The target is a protein from Parabacteroides that contains an IS200-like transposase domain. The site spans several strands, the helices beside them and nearby loops, and mixes acidic and hydrophobic side chains.

Target sequence: MKQYNPDIYHRHSIRLKGYDYSQEGLYFITICTQNHKHLFGEIKNVPHIGTVGAGSACPESNINIPQMILNPYGEIIQQCYWDLEHKYPNIECCEYVIMPNHFHAIIQIDRDAFRAGEPRPYVVTLGHIVGYFKYQSTKMINLHGQKLWQRNYYEHIIRDEKAYHNISNYILNNPAQWAYDRLR

The starting design is a 90-residue minibinder that meets this site with its first two helices: MSPFERLRRMGRRIRRRRIRAELYELLEVADRGNNEEVLAEFEQVVRQNRSLLPRDFPPGQVLTIEAMRELLAYVEREEADDDDDDERRQ

All structures and binding outcomes here come from computed models of the complex, and none has been measured. Each round makes replacements in the template, the best design so far, and is compared with it.

If F4→Y, in the binder's first helix, were the only difference from the template, would binding stay the same? Yes, it is predicted to stay about the same. F4 lies against the target's E24, G25, L26, Q108 and D110. Tyrosine keeps E24 and G25 and trades the rest for a hydrogen bond to the backbone of target I109. The exchange appears roughly even, and F4 stays.

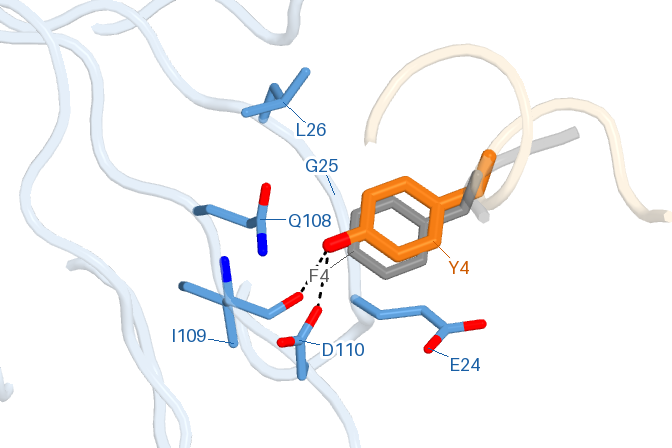
F4→Y beside target E24, G25, L26 and I109, with the old side chain gray, the new one orange and target residues blue. These views use one predicted model apiece and draw its polar contacts as dashes; the discussion ignores those that don't recur across predictions.

In what direction, if any, would L7→G move binding? Sharply downward, by prediction. L7, in the first helix, rests on the target's L26, I158 and D160, whereas the glycine variant cannot be placed reliably on the target. Glycine offers no side chain to cover this largely hydrophobic patch and may also loosen the helix. L7 stays.

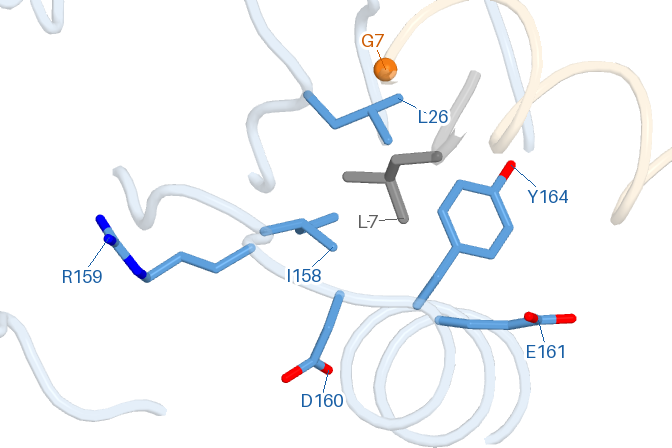
L7→G near target L26, I158 and D160.

Suppose only variants that improve binding are worth keeping. Does R15→Y qualify? It does not; predicted binding falls steeply. From the first helix, R15 forms a salt bridge with target E92 and lies along C94 and E95. With tyrosine, no dependable complex emerges. A rigid, neutral ring is probably a poor substitute for a long, positive side chain among these glutamates, and R15 is retained.

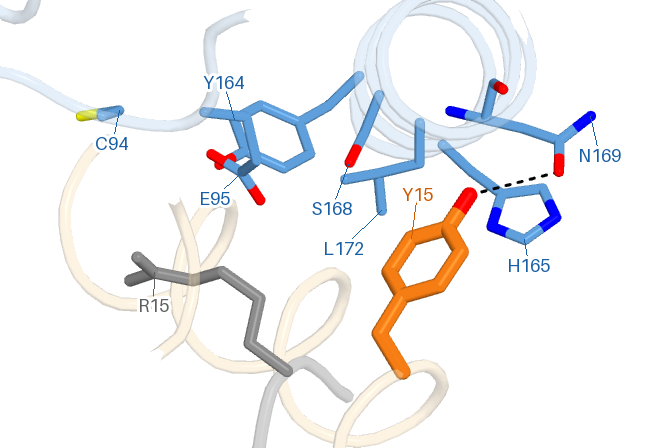
R15→Y near target C94, E95 and Y164.

Would binding remain the same with A40→R alone? No, it is predicted to increase. Neither residue at this second-helix position makes lasting contact with the target. Elsewhere, binder E41 now meets target H48, and binder Q48 hydrogen bonds to the backbone of target Y96. The effect may be indirect, through the seating of the helix or added positive charge near an acidic target. This variant becomes the template.

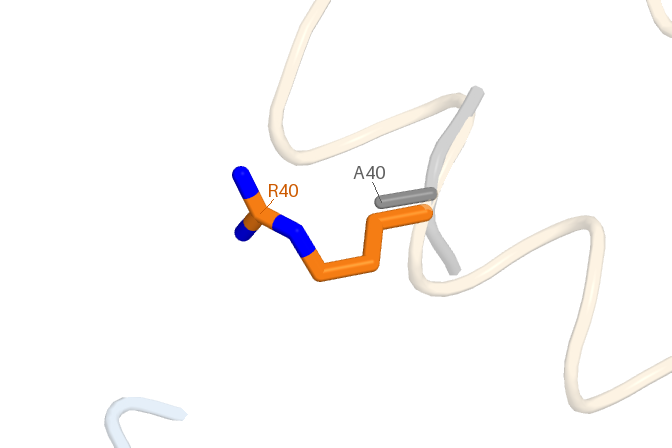
A40→R, with no target residue close enough to be drawn.

Which way, if at all, would R15→K and E37→A together move binding? Far downward, in the prediction. The salt bridge from R15 to target E92, and the contact of second-helix E37 with target I49, give way to a model with no trustworthy binding arrangement. Lysine keeps the charge but lacks arginine's reach and broad hydrogen-bonding tip, while alanine offers I49 little surface. Either could be responsible, and neither is kept.

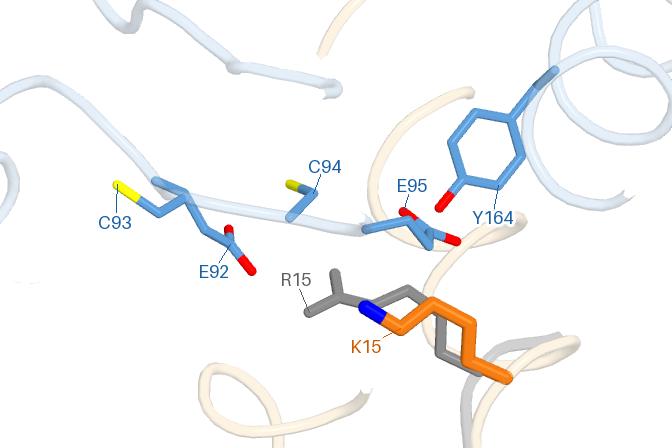
R15→K near target E92, C94 and E95.

Does R18→D earn a place by improving binding? It does not; expected binding drops heavily. R18, in the first helix, forms a salt bridge with target E95, hydrogen bonds to S168 and leans on L172. The aspartate variant finds no convincing position on the target. Its short side chain probably cannot reach these partners, and its charge would repel E95. The template is unchanged.

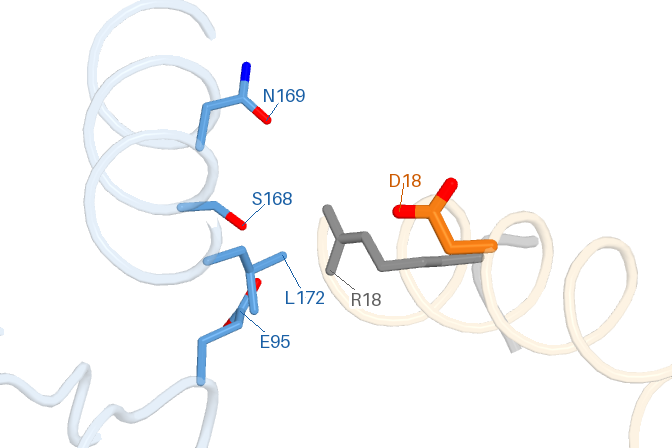
R18→D near target E95, S168 and L172, with the variant laid onto the earlier design's pose.

If M10→F and E37→L were the only differences, would binding hold steady? No, the models have it rising. In the first helix, F10 meets the same target residues as methionine, E161 and Y164. In the second, L37 keeps target I49 and adds P47. Binder I14 loses target Y164, and binder E25 loses target T51. An aromatic ring plausibly suits Y164, as leucine suits the nonpolar P47 and I49, but the credit cannot be divided. Both replacements enter the template.

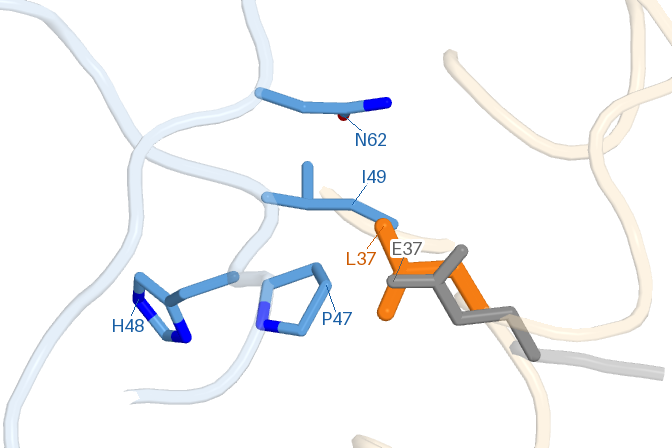
E37→L near target P47, H48 and I49.

In what direction would N34→E with E41→Q move binding? In neither; it is predicted to stay about level. Binder loop residue N34 only grazes target N62, and glutamate loses that touch. In the second helix, Q41 gives up the hydrogen bond to target H48 but still rests against H48 and I49 and bonds to the I49 backbone. Farther off, binder E22 and E25 gain contacts around target V52, while binder Q48 loses Y96 and L172. These shifts seem to balance, and the template stands.

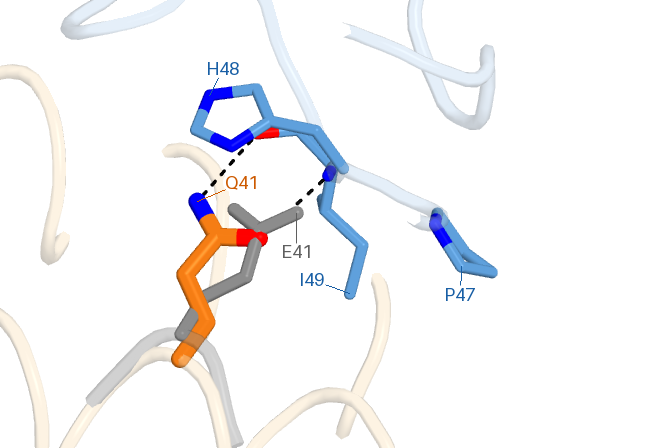
E41→Q beside target P47, H48 and I49.

Does E28→R count as an improvement? It does not; predicted binding is essentially flat. E28, in the first helix, has no lasting partner, and arginine only brushes target E60. The charges are complementary, but so marginal a contact probably adds little. E28 stays.

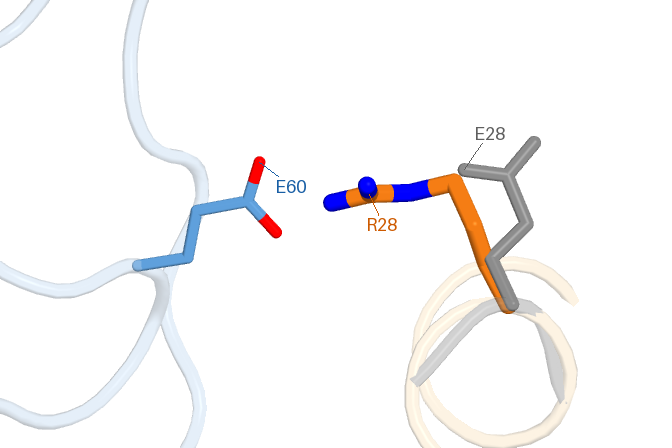
E28→R near target E60.

Would R18→S alone leave binding as it is? No, it is predicted to decrease. In this template, R18 pairs with target E95, hydrogen bonds to S168 and N169, and touches L172. Serine holds none of these, and a new contact between binder V29 and target A57 does not compensate. The loss is milder than with aspartate on the earlier template, perhaps because serine removes an attraction without adding repulsion. R18 stays.

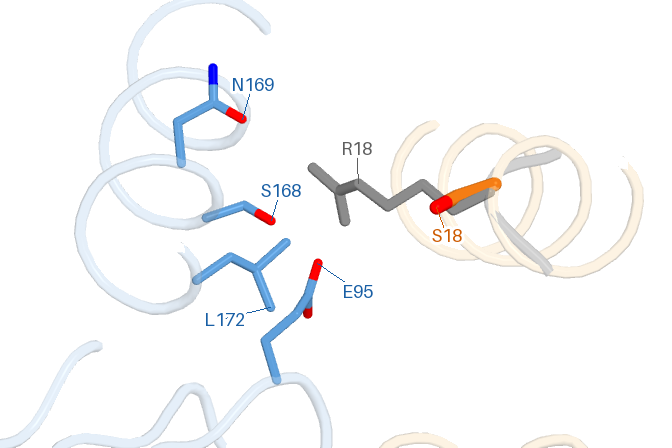
R18→S near target E95, S168, N169 and L172.

Where would E28→R combined with V38→A take binding? Downward, according to the models. R28 merely skims target A57. In the second helix, V38 sits against target I49, which alanine no longer reaches. Binder L37 also loses target P47, and binder E41 loses its packing against H48 and its bond to the I49 backbone. Since E28→R alone changes little, V38→A is the likely cause, suggesting that valine helps seat the helix on this strand. The pair is dropped.

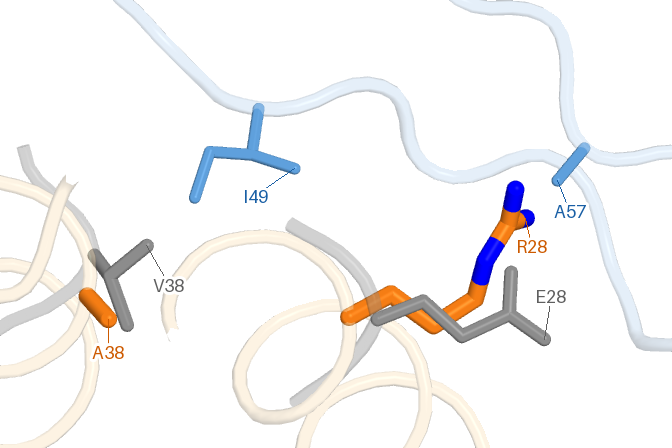
V38→A and E28→R, with target I49 and A57.

Do R32→K and N34→Q together qualify as a gain? They do not; computed binding hardly moves. At the end of the first helix, R32 has a glancing contact with target P59, and lysine has equally faint ones with S56 and A57. The binder's loop residue 34 shifts its light touch from target N62 to P59. Both replacements conserve chemistry at the rim, which may explain the tolerance. The template stands.

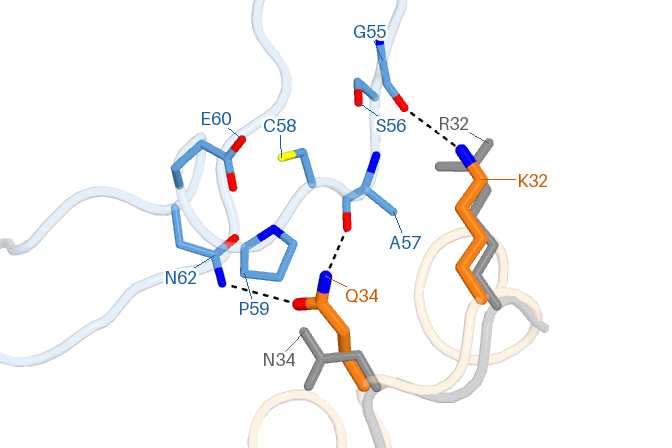
R32→K and N34→Q near target S56, A57, P59 and N62.

With N34→E as the sole difference, would binding be unchanged? Yes, about unchanged in the prediction. The faint contact between this binder loop and target N62 disappears at no evident cost. That also suggests E41→Q was close to neutral when the two came together. N34 stays.

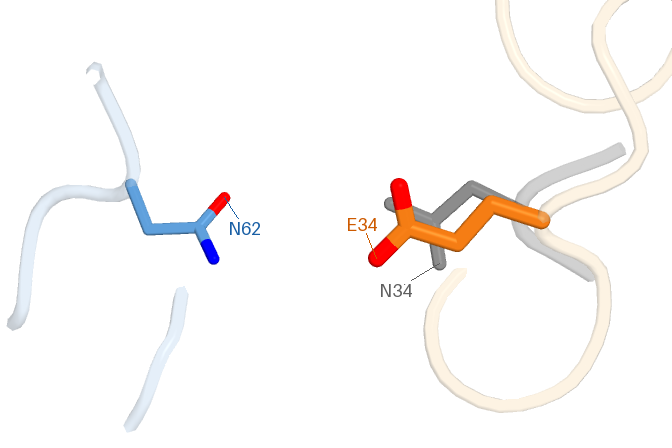
N34→E near target N62.

How, if at all, would L7→D with L37→M shift binding? Steeply downward, by prediction. L7 here contacts target L26, I158, D160, E161 and Y164, and aspartate holds on to none. M37 keeps target I49 but loses P47. Binder F10 picks up target L26 and D160, binder F4 loses that leucine, and binder E5 comes near the like-charged target D112. L7→D is not tested alone, but it is the stronger suspect: it puts an acid on a hydrophobic patch edged with acids, where glycine also fares badly. Neither replacement is kept.

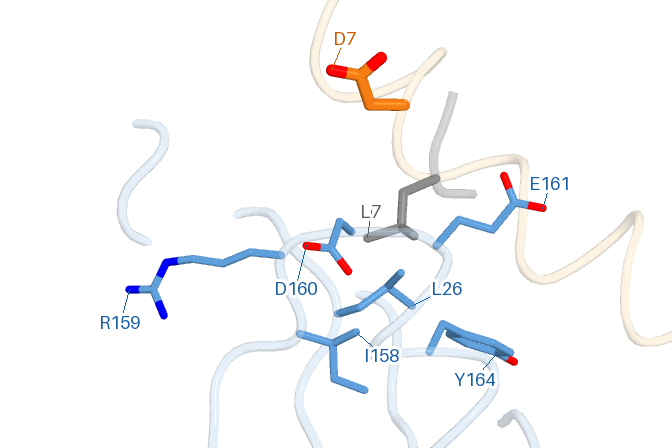
L7→D near target L26, I158, D160, E161 and Y164.

If only gains are kept, does R32→K with L37→Q make the cut? It does not; predicted binding is about level. K32 loses the slight touch on target P59. Q37 still lies against target I49 and swaps leucine's packing against P47 for a hydrogen bond to its backbone. Binder E41 loses its hydrogen bond to target H48, and binder Q48 loses Y96 and L172. Position 37 thus seems to accept a neutral polar side chain too. The template is unchanged.

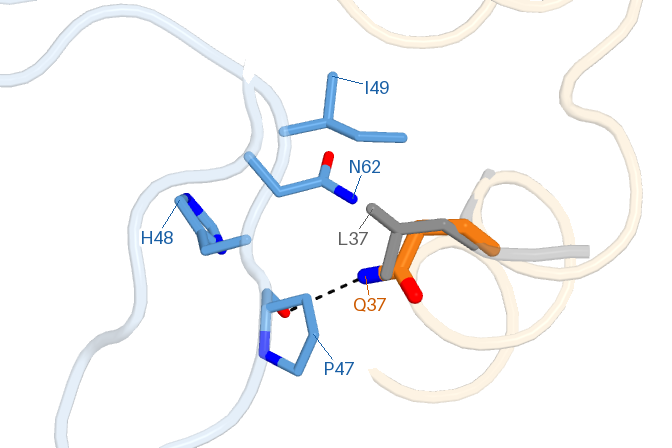
L37→Q beside target P47, H48 and I49.

Would binding stay the same with Y24→R and G60→N? Yes, it is expected to stay much the same. Binder position 24 is in the first helix and position 60 is in a loop, and neither engages the target before or after. Added positive charge evidently does not help everywhere. Neither replacement is carried forward.

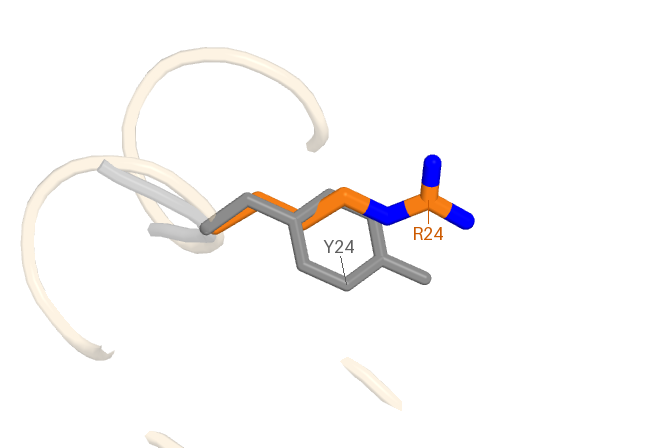
Y24→R, with no target residue close enough to be drawn.

In what direction, if any, would R32→E move binding? Downward, in the prediction. Arginine just grazes target P59, and glutamate grazes C58 and P59, while binder L37 loses target P47 and binder Q48 loses target L172. Such faint local contacts explain little. Since lysine is tolerated here, a negative charge near target E60 may be the difficulty. R32 stays.

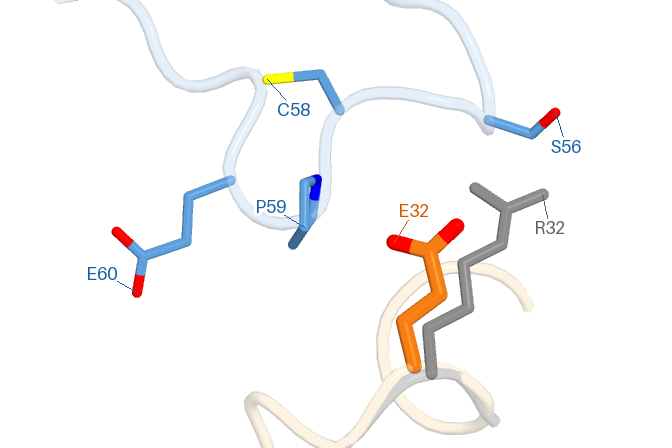
R32→E near target C58, P59 and E60.

The best design overall is the template from round 7, carrying A40→R, M10→F and E37→L. It is predicted to bind far better than the start, with a confidently modelled interface.

Final sequence: MSPFERLRRFGRRIRRRRIRAELYELLEVADRGNNELVLREFEQVVRQNRSLLPRDFPPGQVLTIEAMRELLAYVEREEADDDDDDERRQ

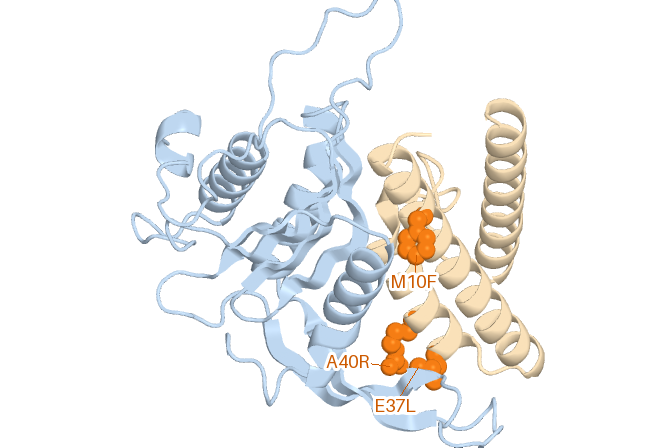
The whole final complex, with the target pale blue, the binder pale orange and side chains that differ from the start as orange spheres.

The predictions favor a first helix with hydrophobic side chains at one end and arginines farther along. Binder L7 covers target L26 and I158, flanked by a phenylalanine or tyrosine at position 4 and by F10 against target Y164. Binder R15 and R18 pair with target E92 and E95, and R12, which is never varied, also reaches E92.

On the second helix, the models favor enclosing target I49 with V38, leucine or glutamine at 37, and glutamate or glutamine at 41. Arginine at 40 is favored over alanine despite making no lasting contact. Binder R47, Q48, R50 and S51 engage the region around target E75, W82, E92 and Y96, though their importance is untested. Binder positions 24, 28, 34 and 60 appear tolerant of the replacements tried. The predictions argue against shrinking L7 or V38, giving up the arginines at 15 and 18, or placing an acid at 7, 18 or 32.